User: The target is the ADP-ribose pyrophosphatase YjhB, a NUDIX family enzyme from Actinomycetes.

Target sequence: MPFPATTRVGAVSQPESYVDRLRALVGHDPIFMPSAGCAVLDQDGAGATRVLLQQRGEPGGPWGLPGGALELGETVAEAAVRETREETGLVVEPHGLLGVFSGARSHTYPNGDVVQAVVTMFVARVVSGTLAADGGETRALGWFALDGLPEPLFGPHVTMVETLVAGDRGVWD

Starting minibinder sequence: MSDAIKAEPIRNGDVRQLRLEVLETGNSYLLTVNPDDDKEEAREAAEETIREILEIDGVELSEEEIDAILDAYMELFEEPDDE

Predicted structure:
Amino acid sequence: MPFPATTRVGAVSQPESYVDRLRALVGHDPIFMPSAGCAVLDQDGAGATRVLLQQRGEPGGPWGLPGGALELGETVAEAAVRETREETGLVVEPHGLLGVFSGARSHTYPNGDVVQAVVTMFVARVVSGTLAADGGETRALGWFALDGLPEPLFGPHVTMVETLVAGDRGVWD
Amino acid sequence: MSDAIKAEPIRNGDVRQLRLEVLETGNSYLLTVNPDDDKEEAREAAEETIREILEIDGVELSEEEIDAILDAYMELFEEPDDE
Repeated sequence: MPFPATTRVGAVSQPESYVDRLRALVGHDPIFMPSAGCAVLDQDGAGATRVLLQQRGEPGGPWGLPGGALELGETVAEAAVRETREETGLVVEPHGLLGVFSGARSHTYPNGDVVQAVVTMFVARVVSGTLAADGGETRALGWFALDGLPEPLFGPHVTMVETLVAGDRGVWD
Repeated sequence: MSDAIKAEPIRNGDVRQLRLEVLETGNSYLLTVNPDDDKEEAREAAEETIREILEIDGVELSEEEIDAILDAYMELFEEPDDE
């Protein structure tokens, strides 16, 4: 499940996203939201695998995997790479499918929008870039060993993180 | 000052960040400063995050060392006086 967007008051006009255009037609009604993200992995100096996690929202909020909604004209891999770059500053290369996670449950955002996300989550490696928060909703970014994850995890991402920790790949629900 | 943690303030455009590097593990973290946040609430949340990071990485710091990291975080709320 992607993290909710921040409401902007008085903001300069921005390109209208696919979801924004759809909301103009359907209001808060439930929609499907194709989404993609990355479990970005590296290794520490001792060779232990680490994953990049992002803390969003309120101070002390939950940790999750980078990702977000697809835009029209993108593949799931392109969206995952774009969202990761936007949120973390890193250019990544997907090299495996962690899974497809649909959850079969709706999520209601604080603004009243209701979505059921269908998330394609990749396993990726860093190609380039320097870790940088996006300055908006990101409260913290960090690399965590798979046996030392922070709490709480973002609820919709718990199963994804558990899949990663178990070493499973290519899963579906 | 800590031999276990390096704290580096970073200003990159409008983005204000404290980079923490845990020397024993090599783990690196970024904590953002939003100058519009309530300072007391932001300090408390940052302290909770820092203490969680330290616990996860198995690093013990004195209260004085933790306060020094938080002071560096809080300095990022201030506007630069001069260029």

Expert: All structures and binding effects here are computed and would need confirming by experiment.

User: What does the binder substitution Glu52→Asp do in the first round?

Expert: It ranks worse, so the starting design remains the parent sequence. Glu52, in the binder's first helix, packs against target Pro150 and hydrogen-bonds to the backbone of target Glu151. Aspartate keeps the charge but has no steady contact, probably because it is a carbon shorter. Binder Val15 also loses its packing on target Gly135.

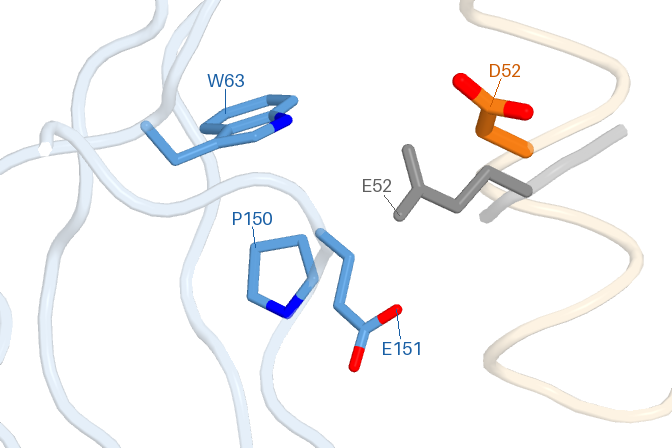
Glu52→Asp near target Trp63, Pro150 and Glu151, with the old side chain gray, the new one orange and target residues blue. Each close-up shows one of several predicted models, with close polar atoms joined by dashes; a bond that most other predictions lack is treated as absent in the text.

User: What about Tyr29→Gln + Asp37→Gly?

Expert: The pair is predicted to be strongly deleterious and is dropped. In the parent sequence, Tyr29 on the third strand lies against target Gly142 and Phe144, while Asp37 in a loop forms a salt bridge with target Arg139. The variant has no reliable binding pose. Losing the ring's packing surface, the charge or both could be responsible.

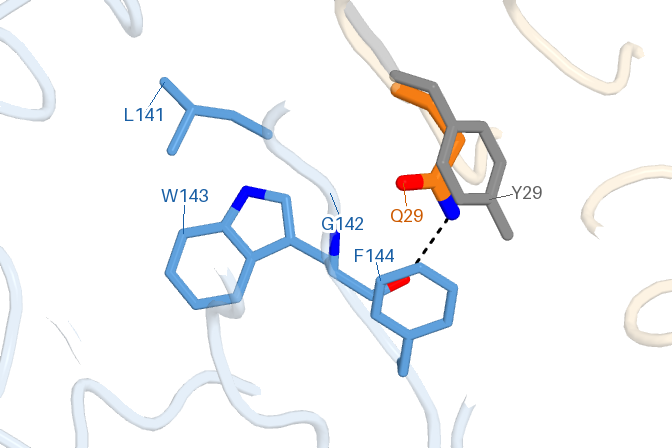
Tyr29→Gln beside target Leu141, Gly142, Trp143 and Phe144.

User: And Gln17→Lys + Ala45→Asn?

Expert: This ranks far worse, and the parent sequence stands. Gln17, on the second strand, hydrogen-bonds to the backbone of target Ala133, and Ala45 in the first helix rests on target Pro59. Lysine may be a poor stand-in for the amide, and asparagine is less suited to helices than alanine. The variant cannot be placed with confidence, so both ideas are tentative.

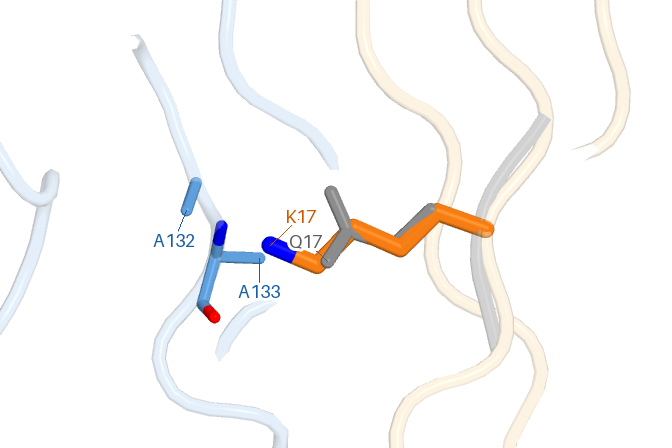
Gln17→Lys near target Ala132 and Ala133, with the variant laid onto the earlier design's pose.

User: How does Leu30→Ile fare?

Expert: The modelled interface improves, and this becomes the parent sequence. Leu30, on the third strand, packs against target Leu131 and Ala132 and pairs its backbone with target Leu141. Isoleucine keeps all this and also packs on Leu141. Nearby, binder Asn12 gains a hydrogen bond to the target's Ala133 backbone, while binder Val15 and Gln17 pick up packing on target Asp134 and Ala132, respectively. Isoleucine's branching near the backbone favors strands and plausibly fits this hydrophobic patch better.

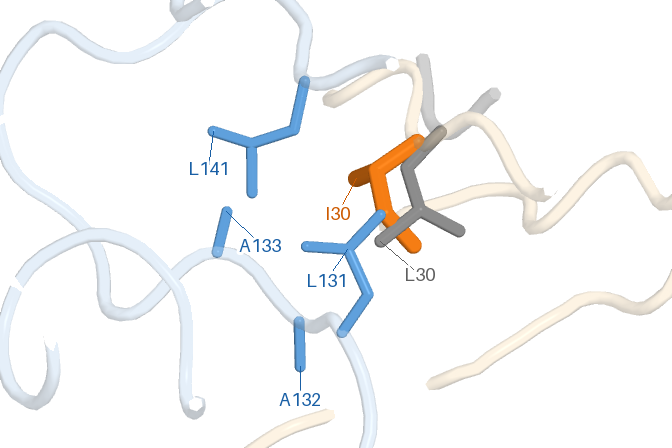
Leu30→Ile among target Leu131, Ala132, Ala133 and Leu141.

User: What happens with Arg19→Asp + Thr49→Ser?

Expert: They underperform badly in silico and are discarded. Arg19, on the second strand, hydrogen-bonds to the backbone of target Leu131, and Thr49 in the first helix packs against target Trp63. Aspartate shortens the side chain and reverses its charge, while serine lacks threonine's methyl group. Either might matter, but no dependable pose emerges to show which.

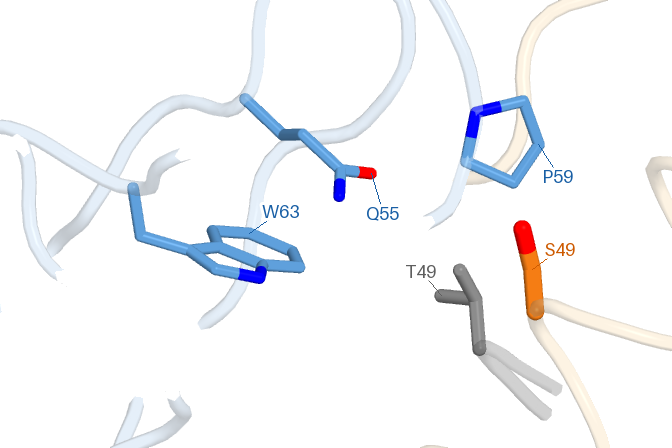
Thr49→Ser near target Gln55, Pro59 and Trp63.

User: What does Thr32→Ala do?

Expert: It is predicted to be beneficial and is carried forward. Thr32, on the third strand, packs on target Thr138 and hydrogen-bonds to the backbone there and at target Arg139. Alanine keeps only the backbone pairing with Arg139, and now packs against that residue. Binder Asn12 and Val15 also lose their contacts with the target's Ala133 to Gly135 loop. These changes don't explain the gain, though they suggest the hydroxyl is dispensable.

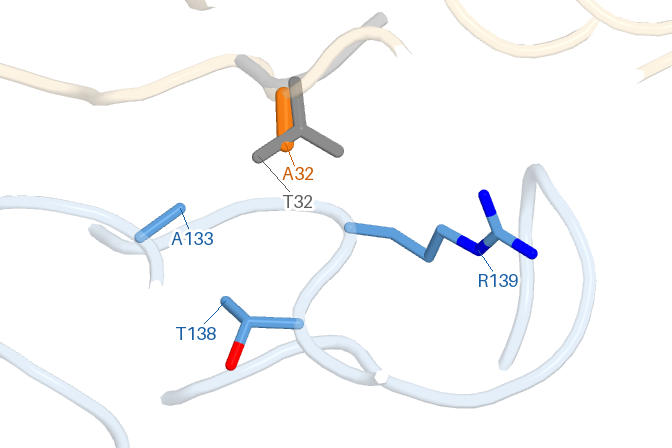
Thr32→Ala beside target Ala133, Thr138 and Arg139.

User: How about Gln17→Tyr + Ile30→Phe?

Expert: The modelled interface deteriorates sharply, so neither is kept. In the parent sequence, Gln17 touches target Ala132 and bonds to the Ala133 backbone, while Ile30 sits against target Leu131 and Leu141. The variant yields no trustworthy pose. Aromatic rings on neighboring strands may crowd this patch, though neither substitution can be blamed individually.

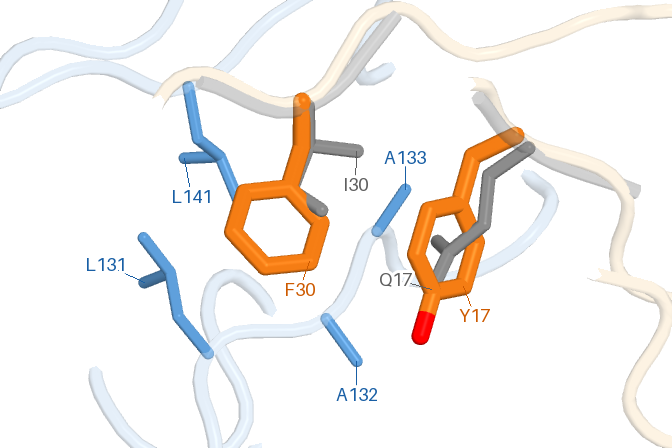
Ile30→Phe and Gln17→Tyr near target Leu131, Ala132, Ala133 and Leu141.

User: And Val22→Asp + Ser28→Glu?

Expert: This pair ranks better, and both enter the parent sequence. Position 22, on the second strand, has no steady target contact before or after. On the third strand, Ser28 only grazes target Leu131, Gly142 and Trp143, whereas glutamate packs against Leu131. Its longer carbon chain may supply useful surface, but an indirect contribution from Asp22 is also possible.

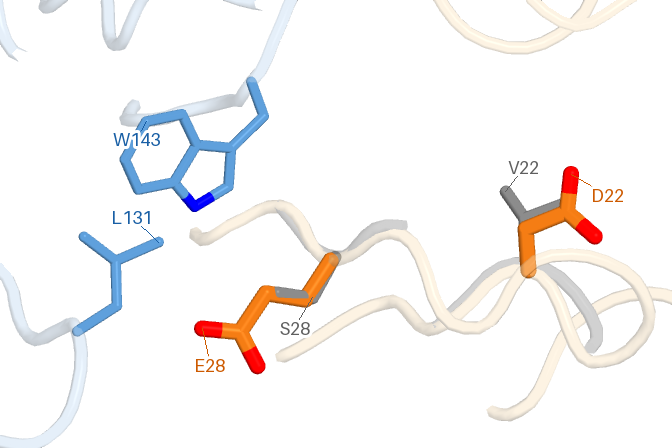
Ser28→Glu and Val22→Asp, shown with target Leu131 and Trp143.

User: What comes of Ala42→Val?

Expert: It is predicted to be neutral and is not adopted. In the first helix, alanine and valine alike merely brush target Pro59, so the extra hydrophobic bulk apparently finds little to pack against.

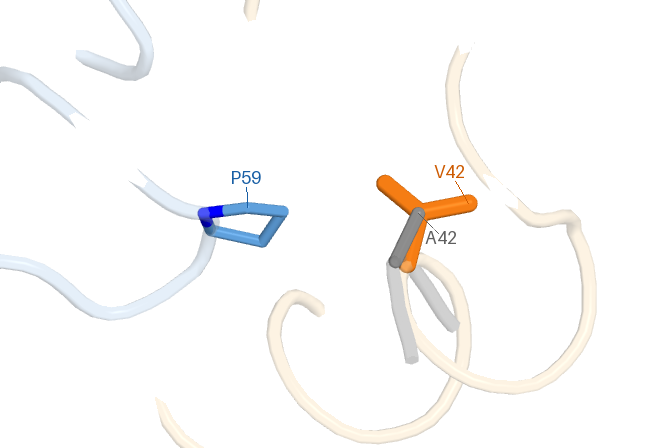
Ala42→Val near target Pro59.

User: What about Glu52→Gln + Ile56→Ala?

Expert: Together they outperform in silico and join the parent sequence. In the first helix, Glu52's contacts with target Pro150 and Glu151 give way to hydrogen bonds from Gln52 to target Gln55 and Trp63. Ala56 retains isoleucine's packing on target Phe144 and Pro150 but not on Gly148.

Elsewhere, binder Thr49 gains packing and a hydrogen bond with target Gln55, and binder Glu28 pairs its backbone with target Trp143. Binder Asn27 loses its bond to that backbone, and Ile30 its packing on target Leu141. Unlike aspartate, glutamine keeps glutamate's reach and can donate hydrogen bonds, while the smaller alanine may let the helix resettle. The credit belongs to the pair.

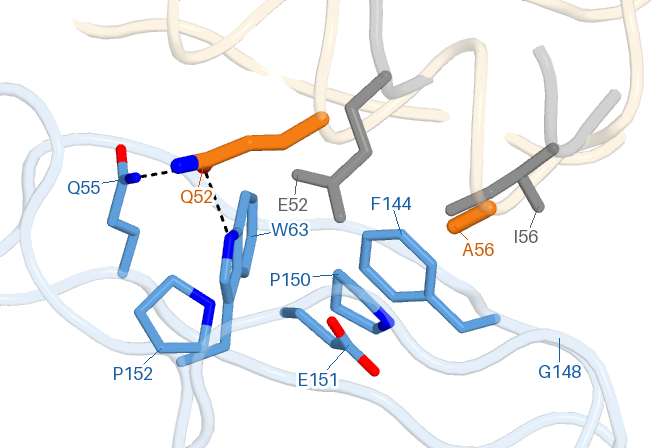
Glu52→Gln and Ile56→Ala with target Gln55, Trp63, Phe144, Pro150 and Glu151.

User: How does Glu28→Tyr do?

Expert: It ranks about level, so Glu28 stays. Tyrosine preserves the packing on target Leu131 and the backbone pairing with target Trp143, and adds packing and another hydrogen bond with Trp143. Those additions bring no predicted advantage, which suggests the position needs neither a ring nor a negative charge.

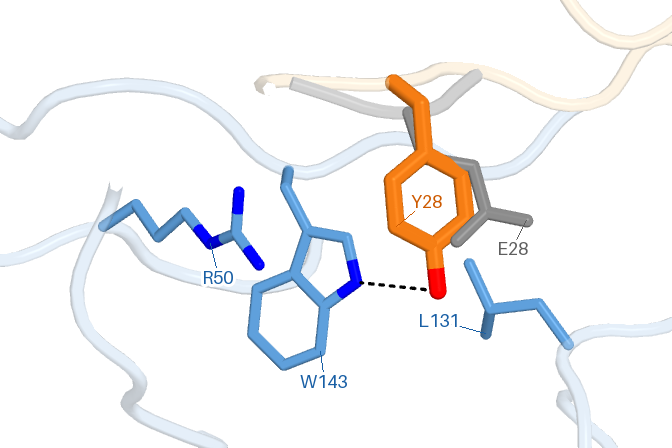
Glu28→Tyr near target Arg50, Leu131 and Trp143.

User: And Glu28→Lys + Ile53→Asn?

Expert: The variant ranks much worse and is set aside. Lys28 only skims target Leu131 and Trp143, without the backbone pairing. In the first helix, Ile53 packs on target Trp63, but Asn53 lies against target Phe144 instead.

The whole pose shifts. Binder Asn27, Tyr29 and Thr49 lose their respective contacts with target Arg50, Phe144 and Gln55, while binder Val15, Arg19 and Ile30 gain contacts along the target's Leu131 to Gly135 loop. Removing a hydrophobic partner for Trp63 is one plausible cause, and placing a positive charge near target Arg50 is another.

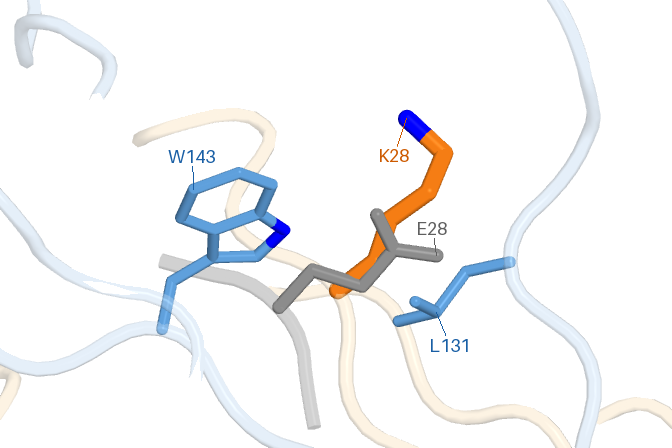
Glu28→Lys beside target Leu131 and Trp143.

User: What is the effect of Val15→Ala + Asn27→Ser?

Expert: The ranking hardly moves, and the parent sequence is unchanged. Val15 on the second strand has only a glancing contact with target Ala133, so alanine gives up little by making no steady one. On the third strand, serine's hydroxyl can accept a hydrogen bond much as asparagine's amide does, and the link to target Arg50 survives.

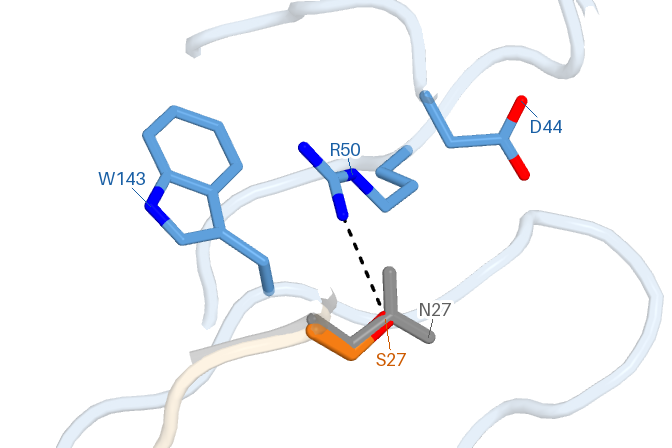
Asn27→Ser near target Asp44, Arg50 and Trp143.

User: What about Asn27→Ala + Asn34→Met?

Expert: These are predicted to be neutral together and are not retained. Ala27 loses the hydrogen bond to target Arg50 and just grazes it and Trp143. In the loop after the third strand, Asn34 bonds to the backbone of target Gly135, whereas methionine packs along target Glu137, Thr138 and Arg139. Binder Ala32 loses its packing on Arg139. The gains may offset the losses, or these contacts may matter little.

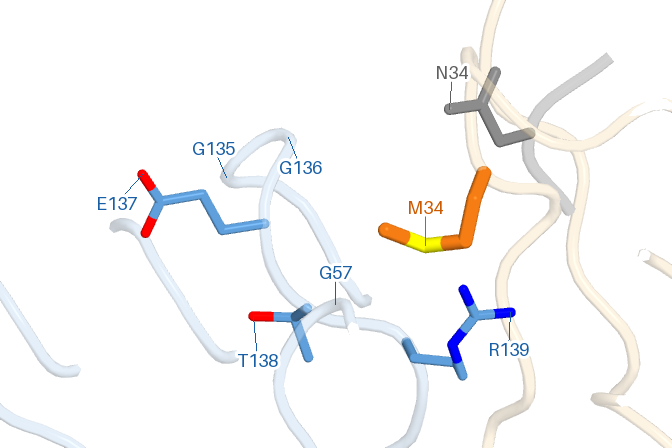
Asn34→Met beside target Gly135, Glu137, Thr138 and Arg139.

User: How does Tyr29→Lys + Asp37→Glu turn out?

Expert: It performs about equally in silico, so the parent sequence holds. Like tyrosine, Lys29 packs on target Gly142 and Phe144, presumably through its long carbon chain, and it adds a hydrogen bond to the target's Trp143 backbone. Asp37 has no steady contact in this parent sequence, while the longer glutamate forms a salt bridge with target Arg139. A ring at position 29 thus appears optional, at least alongside Glu37.

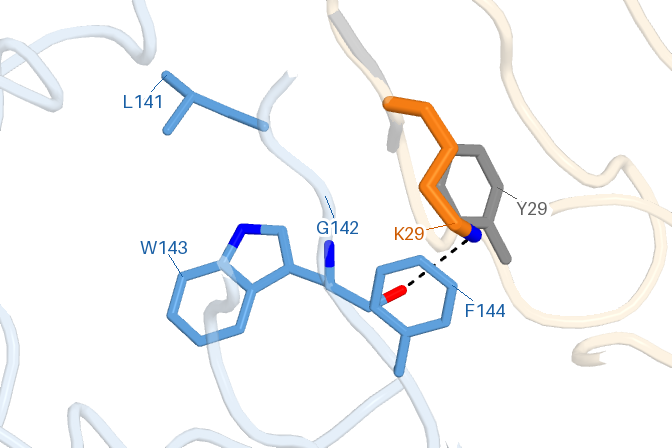
Tyr29→Lys beside target Leu141, Gly142, Trp143 and Phe144.

User: And Ala45→Glu?

Expert: The modelled interface is about as good as before, and Ala45 stays. Glutamate keeps the helix's contact with target Pro59 and adds a salt bridge to target Arg139. The cost of taking those charges out of water may cancel the benefit.

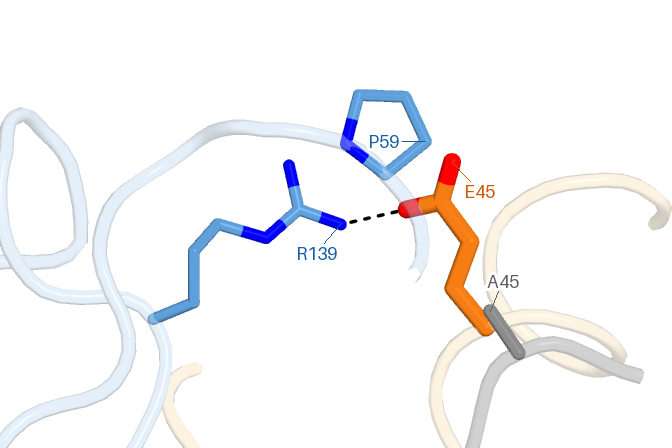
Ala45→Glu near target Pro59 and Arg139.

User: Which design is best overall, and what does this target want from a binder?

Expert: The best carries Val22→Asp + Ser28→Glu + Leu30→Ile + Thr32→Ala + Glu52→Gln + Ile56→Ala. It ranks far better than the start, with a confidently predicted interface.

Final sequence: MSDAIKAEPIRNGDVRQLRLEDLETGNEYILAVNPDDDKEEAREAAEETIRQILEADGVELSEEEIDAILDAYMELFEEPDDE

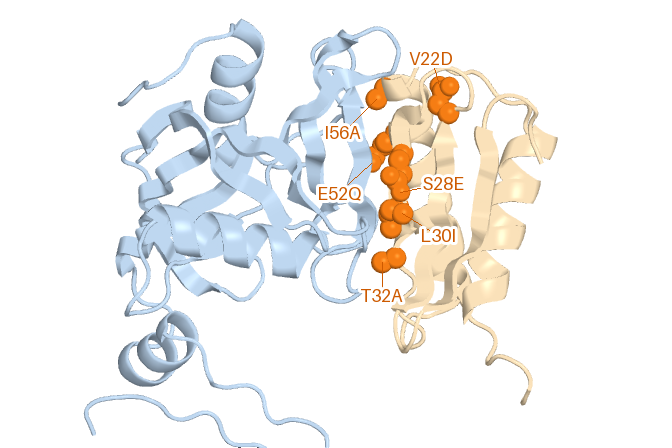
The final complex, with the target pale blue, the binder pale orange and side chains that differ from the start as orange spheres.

The predictions favor a binder strand whose positions 28, 30 and 32 pair through the backbone with target Trp143, Leu141 and Arg139. They prefer isoleucine at 30 against target Leu131 and alanine at 32. Glutamate or tyrosine serves at 28, while 29 suits a side chain that can lie across target Gly142 and Phe144. Next to this strand, binder Gln17 bonds to the target's loop backbone.

On the helix, the favored arrangement has Thr49 and Gln52 hydrogen-bonding to target Gln55, these residues and hydrophobic Ile53 meeting target Trp63, and a small Ala56 against target Phe144 and Pro150. Binder positions 15, 27, 34 and 42 look more forgiving, and added salt bridges to target Arg139 show no net predicted gain.

The predictions argue against shortening position 52 to aspartate. They also disfavor lysine or tyrosine at 17, aspartate at 19, lysine at 28, glutamine at 29, phenylalanine at 30, glycine at 37, asparagine at 45 or 53, and serine at 49, though each of these appears only in a pair and may be harmless alone.